The starting design is a 72-residue minibinder that lays its fourth strand alongside a strand of the target and rests its first helix on the surface next to it. The target is peroxisomal trans-2-enoyl-CoA reductase from Sphingobium, or possibly one domain of it. All structures here, and all changes in binding, are predictions rather than measurements.

The target sequence is: MTTLPTLLNGRHAMVAGVGDAADHVATALAALGARITRITPPSVDADIIAAAFADAQSQQGQPVDLLVHGGAPLGVGNAETVSLDVWRKGFSADIDGRFLYASAFARSRIAAHDRGAILFLLPSPRITGGRTAQLSAHGALDNLVKSLAVEWGRDGIRTNAIASHVVDGFAQATEAARASLGHLAGYILSDHGAYISGMVMGIDELPS

The starting design is: MKIEVKVYDDGSASATVYDDDGNLLAFIFYDKDGNSSAQIYYSPDLLKTFEDFFEAGDAFSEALEKVREAAR

In silico complex, binder last:
């Protein structure tokens, strides 16, 4: 009999970000044996973020060694009419916020001479209609994942993303697609995914 | 599992992962600059247990290593 709780046994995942996909991933990682610290809404304040890692360690009795970031809301609307303030506020919440969590995480793991894994949950790159901010953030975050994977590879910190309609369309996704998101997240973050870094992965249903 | 690796003239490479029945499980692309992407496919009928999902993921990891080696 295969026991699911052993995959992430002894691990501690911080799951930051808004949305049902992040909540589902947190639940899935817990079912795989990880301790979970759920942060919603995510912060964009560097001091609050650094304190959150220390508080999570104190509360759970072990350091955070897995980071999931599900993002923050980005505005939708016509590109020719969106205000600079709305535009910048969205990017600050989603891009800068994810970077600040990843940076604080990496700093903690590097200082401890320990390994780590980071997973971003991204919307599908194929979304359409009034979504210029979201698609622009996706491009930036795709590149950020790859750049951080290179930069922190020597430190044993892997950085990956799942970019899928299951993330941005969770309510409409099938139960099988939702389960696959949770299983893939667990696999990527586990020691089975040790050689996976810098990868932005899609999830889609196998053609019938 | 079957893994087919292709190397392209521009130095990029791809790997395609199939199950034993010939169904597509994953496609991995690695460009000449070291950027990579992947699409993972699932079917409830093919991935009935957690072990089946991990077998597919292990094949994905093997394919990724082959693509990285081929792209050098």
């Amino acid at each position: 009999m295969t026991t699911l709780p052993t995959l992430l046994n002894g691990r501690h995942a911080m799951v930051a970000g808004v949305g049902d996909a992040a909540d589902h991933v947190a639940t899935a990682l817990a079912a795989l044996g990880a301790r979970i610290t759920r942060i919603t809404p995510p912060s964009v304040d560097a001091d609050i973020i650094a304190a959150a890692f220390a508080d999570a360690q104190s509360q759970q009795g072990q350091p955070v060694d897995l980071l999931v970031h599900g993002g923050a809301p980005l505005g939708v609307g016509n590109a020719e009419t969106v205000s600079l303030d709305v535009w910048r506020k969205g990017f600050s919440a989603d891009i800068d916020g994810r970077f600040l969590y990843a940076s604080a995480f990496a700093r903690s793991r590097i200082a401890a001479h320990d390994r780590g894994a980071i997973l971003f949950l991204l919307p599908s790159p194929r979304i359409t209609g009034g979504r210029t901010a979201q698609l622009s953030a996706h491009g930036a975050l795709d590149n950020l994942v790859k750049s951080l994977a290179v930069e922190w590879g020597r430190d044993g910190i892997r950085t990956n993303a799942i970019a899928s309609h299951v993330v941005d369309g969770f309510a409409q996704a099938t139960e099988a697609a939702r389960a696959s998101l949770g299983h893939l997240a667990g696999y990527i973050l586990s020691d089975h995914g040790a050689y996976i870094s810098g990868m932005v992965m899609g999830i889609d249903e196998l053609p019938s | 599992m079957k893994i087919e690796v292709k190397v392209y003239d521009d130095g990029s490479a791809s790997a395609t992962v199939y199950d034993d029945d010939g169904n597509l499980l994953a496609f991995i692309f690695y460009d000449k600059d070291g950027n990579s992407s992947a699409q993972i496919y699932y079917s409830p009928d093919l991935l009935k247990t957690f072990e089946d999902f991990f077998e597919a993921g292990d094949a994905f990891s093997e394919a990724l290593e082959k693509v990285r080696e081929a792209a050098r």

On the binder's strand, Ala38, Ile40 and Tyr42 form backbone hydrogen bonds along the target's Gly202, Asp204 and Leu206. On its helix, Phe50, Phe53, Phe54, Phe60 and Leu64 cover a largely hydrophobic surface that includes the target's Leu7, Leu184, Tyr187, Ile196 and Met199. Each variant edits the running best, which at first is this design.

What happens when binder tyrosine 41 changes to asparagine and aspartate 58 to methionine? The variant ranks far lower, and its position on the target is uncertain. Tyr41, on the strand, lies against the target's Asp204 and Leu206, while Asp58, on the helix, hydrogen-bonds to the target's Tyr187. Asparagine offers less packing surface and methionine lacks the carboxylate, so either edit could be responsible.

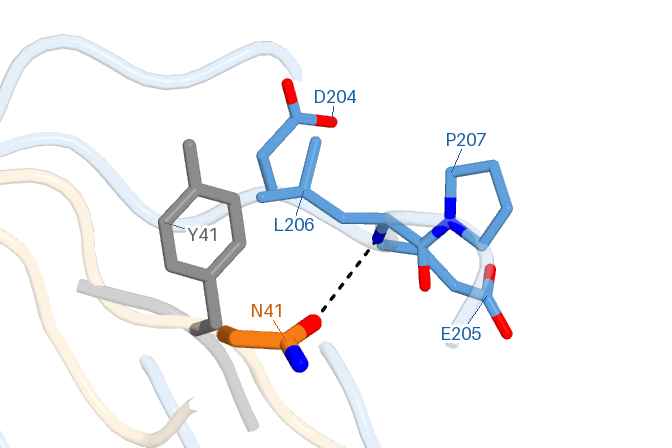
Tyrosine 41 to asparagine beside target Asp204, Glu205 and Leu206, with the old side chain in gray, the new one in orange and the target's residues in blue. Only one of the repeated predictions is pictured each time, with dashes for its possible hydrogen bonds; some don't hold up in repeat predictions, and the text doesn't count them.

How does the design respond to changing phenylalanine 54 to tyrosine? It ranks lower. Phe54 reaches from the helix to the target's Leu7, Tyr187 and His192. The variant cannot be placed reliably, but the added hydroxyl may be crowded there, or buried without a hydrogen-bond partner.

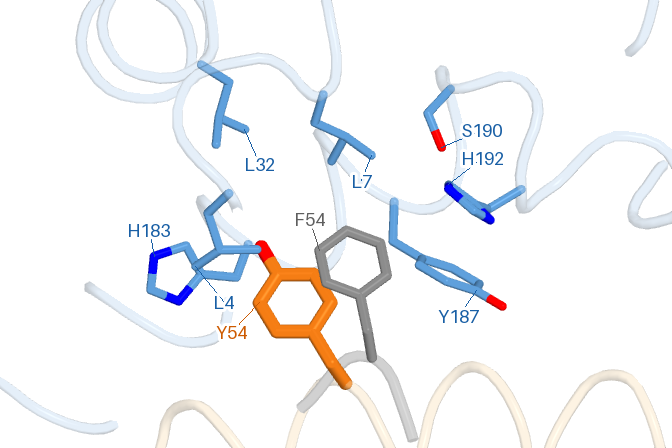
Phenylalanine 54 to tyrosine, with target Leu7, His183, Tyr187 and His192.

What about isoleucine 40 to asparagine, on the binder's strand? This variant also ranks lower, with no dependable model of the complex. Ile40 touches the target's Leu184 while its backbone pairs with Gly202 and Asp204. Asparagine could in principle make the same backbone bonds, but it probably suits the hydrophobic neighbor less well and is less inclined to form a strand.

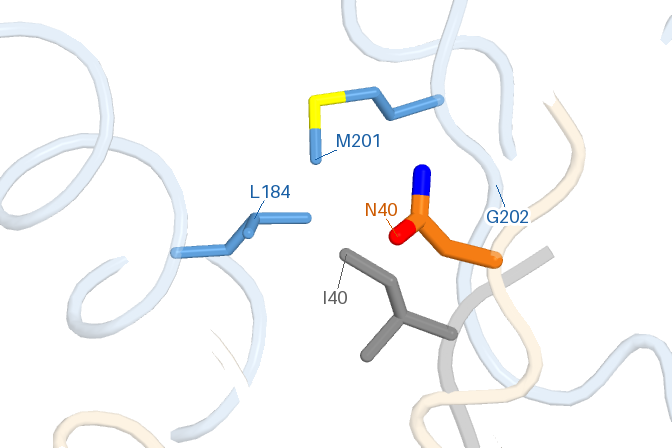
Isoleucine 40 to asparagine near target Leu184, Met201 and Gly202.

Where does the design stand after changing phenylalanine 54 to valine? It ranks below the running best, and its placement is unclear. Valine is hydrophobic but short, so it may fail to span the target's Leu7, Tyr187 and His192 as the ring does. Its branching near the backbone is also less favorable in a helix.

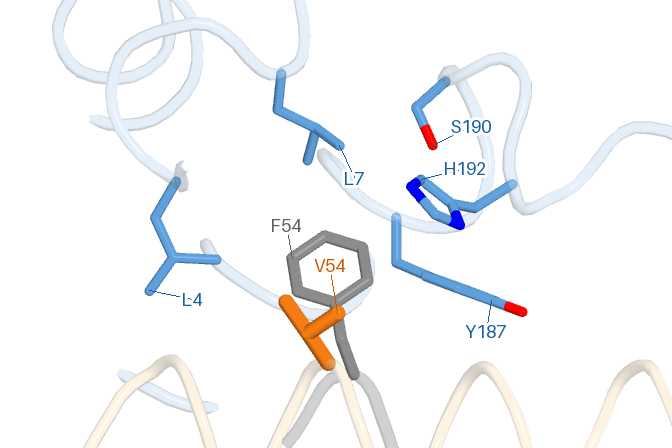
Phenylalanine 54 to valine, with target Leu4, Leu7, Tyr187 and His192.

What follows from changing tyrosine 42 to leucine? The variant ranks far lower. Tyr42 pairs its backbone with the target's Asp204 and Leu206, and it packs against both the Ile203 to Glu205 stretch and the helical residues Ala176, Ala177 and Ser180. No trustworthy arrangement emerges for leucine, which plausibly lacks the reach to bridge the target's strand and helix.

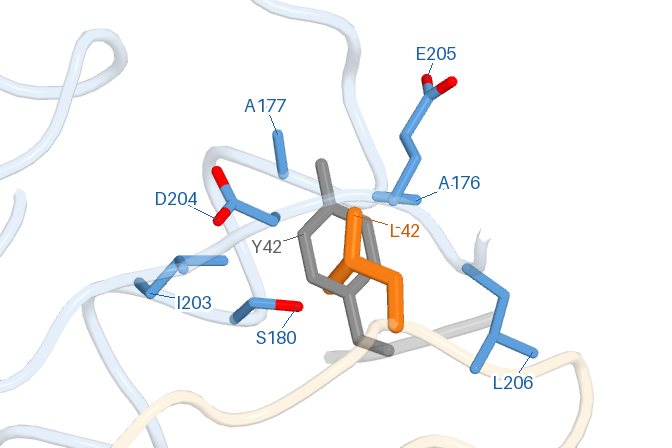
Tyrosine 42 to leucine among target Ala176, Ala177, Ser180 and Ile203.

How do two helix edits, phenylalanine 54 to asparagine and glutamate 65 to aspartate, fare together? The pair ranks lower and leaves the binding geometry unresolved. Asparagine puts a small polar group where a ring meets the target's Leu7 and Tyr187, whereas Glu65 only grazes the target's Tyr195. Losing the ring seems the likelier cause, though the two edits are not separated.

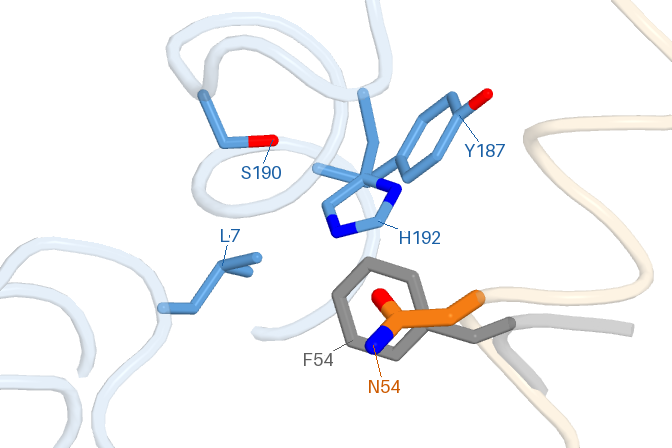
Phenylalanine 54 to asparagine, with target Leu7, Tyr187, Ser190 and His192.

What is the effect of changing phenylalanine 53 to valine? The ranking is lower. In the running best, Phe53 lies on His183 and Leu184 of a target helix. The variant's contacts are uncertain, but valine would be expected to cover much less of that surface.

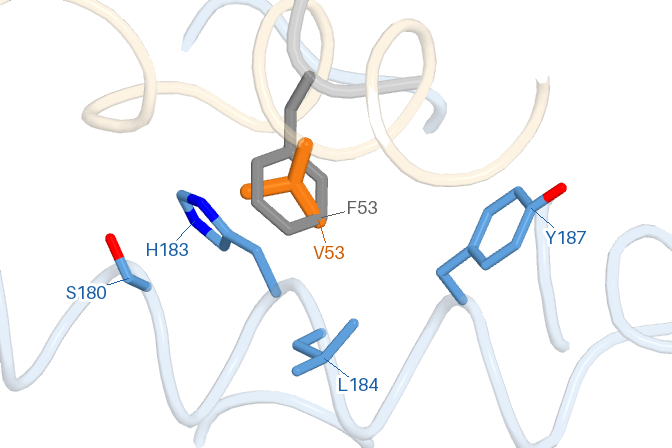
Phenylalanine 53 to valine beside target Ser180, His183, Leu184 and Tyr187.

And if the edit is phenylalanine 53 to methionine? That ranks lower too, again without a reliable placement. Methionine is longer than valine and well suited to a helix, so reach and hydrophobicity alone seem insufficient. The target's His183 and Leu184 may prefer a flat, rigid ring.

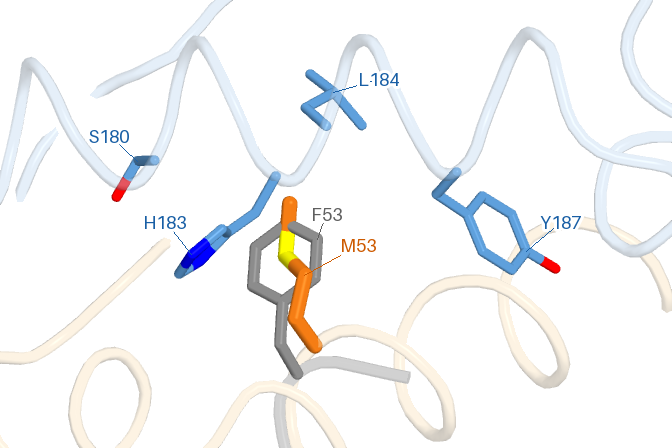
Phenylalanine 53 to methionine beside target Ser180, His183, Leu184 and Tyr187.

How does the helix take a change of phenylalanine 60 to proline? The design ranks far lower, and how it would sit is unclear. Phe60 covers a hydrophobic patch formed by the target's Ile196, Met199 and Met201. Proline removes that bulk and cannot donate the backbone hydrogen bond a helix needs, so both packing and fold may suffer.

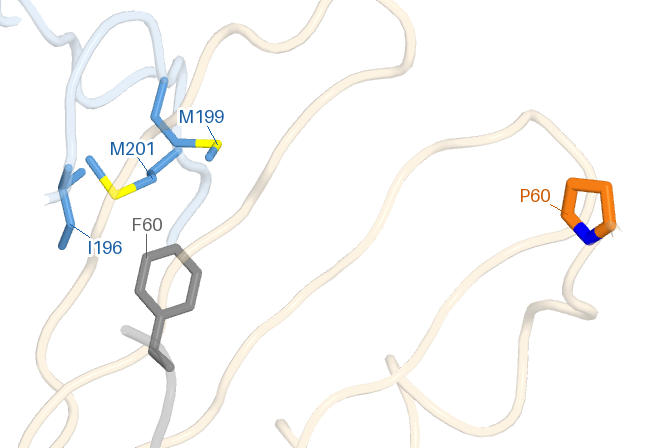
Phenylalanine 60 to proline, laid onto the earlier design's pose, with target Ile196, Met199 and Met201.

What comes of changing glutamine 39 to tyrosine? A lower ranking results. Gln39 sits on the pairing strand against the target's Gly202 and Asp204. Tyrosine generally suits strands, and with no firm model of the variant, the contacts do not explain the drop.

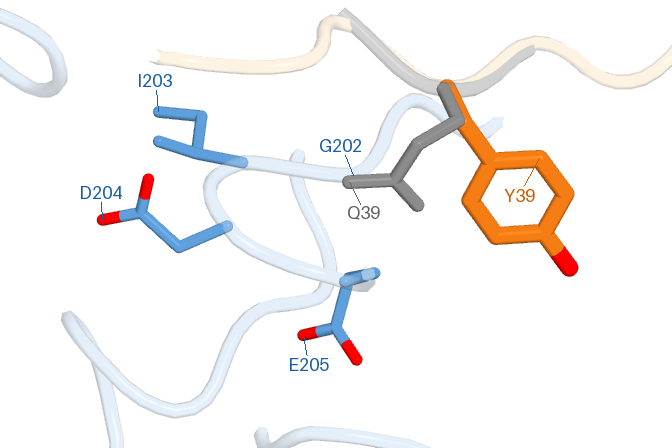
Glutamine 39 to tyrosine alongside target Gly202, Ile203, Asp204 and Glu205.

What does changing alanine 56 to phenylalanine do? The variant ranks higher and becomes the running best. Neither side chain at this helix position makes a lasting contact with the target, and the binder's Ala38 loses its packing against the target's Met199. The contacts therefore do not account for the gain. The ring might help the binder pack internally, but that is conjecture.

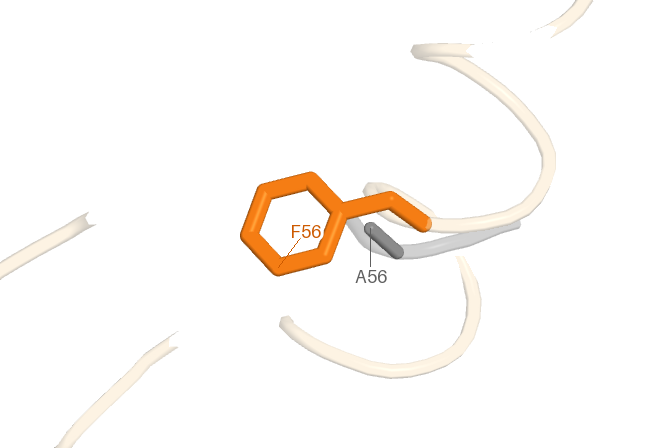
Alanine 56 to phenylalanine, with no target residue close enough to be drawn.

With Phe56 carried forward, what happens on changing leucine 24 to phenylalanine and leucine 64 to phenylalanine? This variant ranks far lower and cannot be positioned with confidence. Leu24, in a loop, only brushes the target's Leu206, while Leu64, on the helix, fits against the target's Ile196 and Met199. A ring could crowd that patch or disturb the binder's own packing, and neither edit can be singled out.

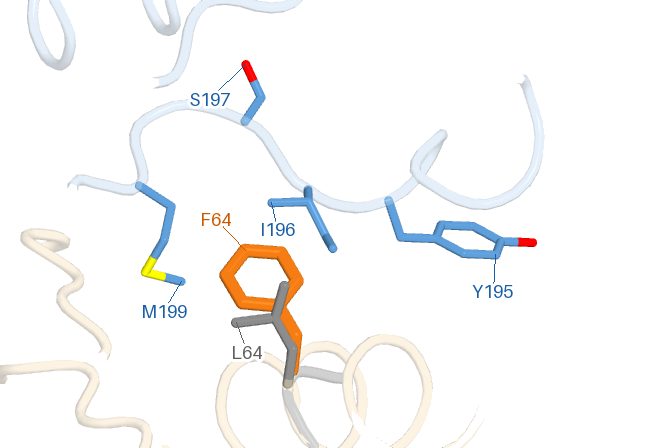
Leucine 64 to phenylalanine near target Tyr195, Ile196 and Met199.

How does the design fare on changing serine 37 to tyrosine and aspartate 58 to glutamate? It ranks higher, so both edits join the running best. On the strand, Tyr37 only skims the target's Met199 and Val200, as serine does. Asp58 has just marginal contact with the target's Tyr187 and His192 once Phe56 is present, and Glu58 restores hydrogen bonding to Tyr187, although the binder's Glu51 loses its packing on the target's Leu4. Glutamate's extra reach is a plausible explanation, but Tyr37 may contribute too.

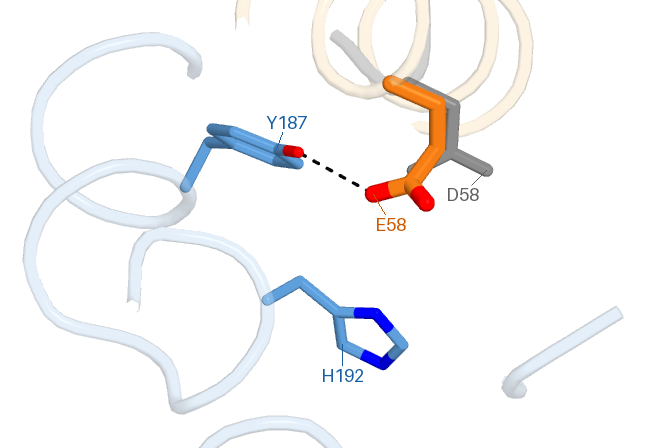
Aspartate 58 to glutamate, with target Tyr187 and His192.

What is the result of changing phenylalanine 53 to tyrosine? The variant ranks higher and takes over as the running best. The ring stays on the target's His183 and Leu184 and trades contact with Tyr187 for contact with Ser180. Elsewhere, the binder's Phe56 now meets the target's Leu184, and Glu58 packs against Tyr187. Together with the valine and methionine variants, this suggests that the site favors an aromatic ring and has room for a hydroxyl near the polar Ser180.

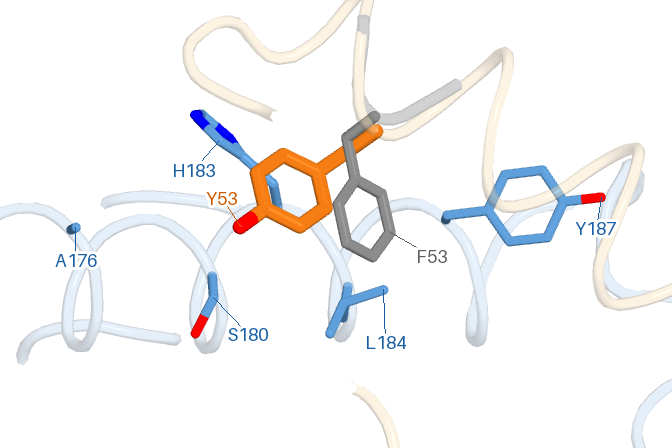
Phenylalanine 53 to tyrosine among target Ser180, His183, Leu184 and Tyr187.

Where does this design land after changing tyrosine 42 to isoleucine and phenylalanine 54 to methionine? It ranks far lower. Ile42 keeps the backbone hydrogen bonds and still touches the target's Ser180, Ile203 and Glu205, but it no longer packs against Ala176, Ala177 or Asp204. Met54 keeps the target's Tyr187 and His192 and adds Leu7, which Phe54 no longer reaches in the running best, while Glu58 loses its packing on Tyr187. The shrunken footprint at position 42 would fit the earlier leucine result, though both edits may cost something.

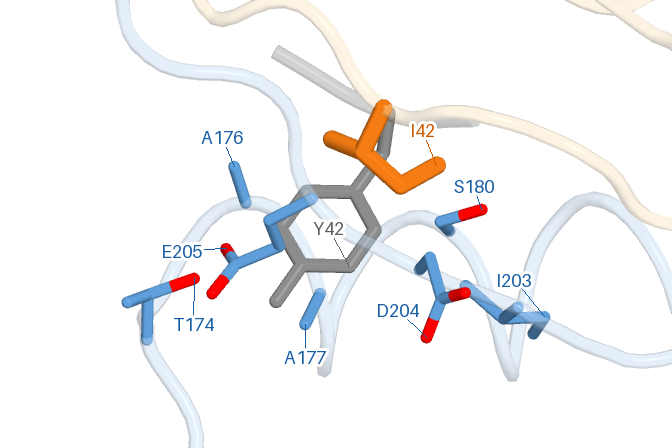
Tyrosine 42 to isoleucine among target Ala176, Ala177, Ser180 and Ile203.

What if phenylalanine 56 changes to serine? The ranking is far lower, and the variant's placement is uncertain. Phe56 by now rests on the target's Leu184, which a small polar side chain would struggle to do. Since the starting design has alanine here, small size may be only part of the reason, with serine's polarity and weaker preference for helices adding to it.

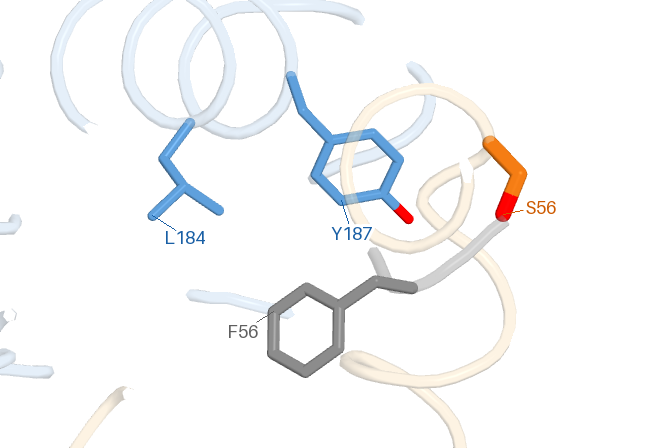
Phenylalanine 56 to serine, laid onto the earlier design's pose, with target Leu184 and Tyr187.

How do serine 36 to arginine and tyrosine 42 to glycine affect the design? Together they rank far lower, with no reliable binding arrangement. Ser36 now makes a backbone hydrogen bond to the target's Lys146, so arginine would bring one positive charge near another. Glycine strips away the ring that bridges the target's strand and helix, and probably loosens the binder's strand as well. Either edit could account for the drop.

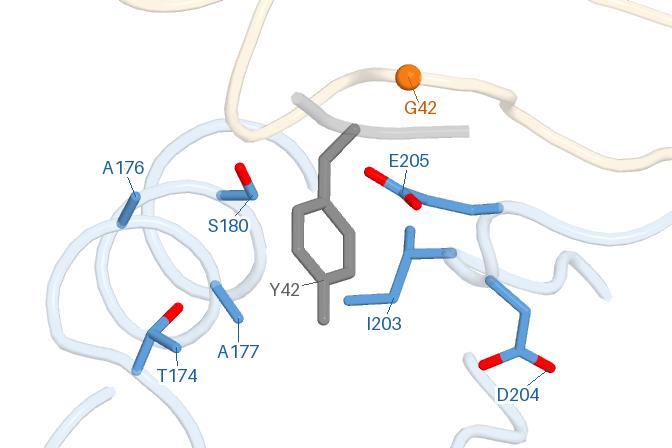
Tyrosine 42 to glycine, with target Ala176, Ala177, Ser180 and Ile203.

What happens on changing isoleucine 40 to arginine? This variant ranks far lower, and its contacts cannot be established. In the running best, Ile40 nestles against the target's Leu184 and Met201. Arginine would force a long, charged side chain into that hydrophobic space. As with asparagine, the likely problem is polarity where the target offers nonpolar packing.

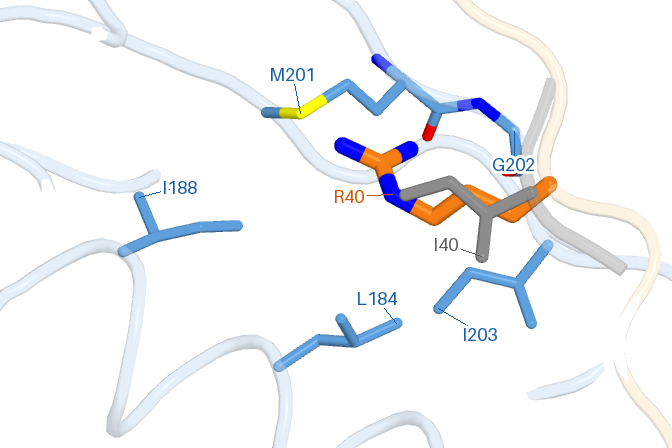
Isoleucine 40 to arginine, laid onto the earlier design's pose, with target Leu184, Ile188, Met201 and Ile203.

The best design overall carries four edits: serine 37 to tyrosine, phenylalanine 53 to tyrosine, alanine 56 to phenylalanine and aspartate 58 to glutamate. It ranks far higher than the starting design, and its interface is predicted with confidence.

Its sequence is: MKIEVKVYDDGSASATVYDDDGNLLAFIFYDKDGNSYAQIYYSPDLLKTFEDYFEFGEAFSEALEKVREAAR

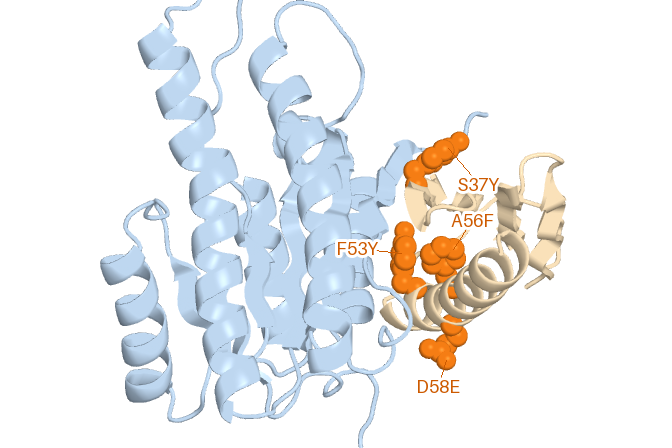
The whole final complex, with the target in pale blue, the binder in pale orange and the side chains that differ from the start as orange spheres.

For this target, the predictions favor a binder strand that pairs through positions 38, 40 and 42 with the target's Gly202, Asp204 and Leu206. Position 40 suits a hydrophobic side chain such as isoleucine, facing Leu184 and Met201. Position 42 suits tyrosine, which reaches across to the target's Ala176, Ala177 and Ser180.

On the binder's helix, they favor a largely aromatic face: tyrosine at 53 against the target's Ser180, His183 and Leu184, phenylalanine at 54 against Tyr187 and His192, and phenylalanine at 56 against Leu184. Phe60 and Leu64 cover the patch around the target's Ile196, and Phe50, never varied, meets Leu4, Leu7, Leu32 and His183. Polar contacts complete the modelled interface, with the binder's Gly57, Glu58 and Ser61 hydrogen-bonding to Tyr187 and its Arg68 to the backbone of Tyr195 and Ser197. Glu58 is favored only as tested, together with Tyr37.

The predictions argue against polar or charged residues at 40, smaller side chains at 42, nonaromatic ones at 53, serine at 56 and proline at 60. They also disfavor tyrosine at 39 and either tyrosine or valine at 54. The same added hydroxyl ranks higher at 53 and lower at 54, so each ring is best chosen for the particular patch of target it faces.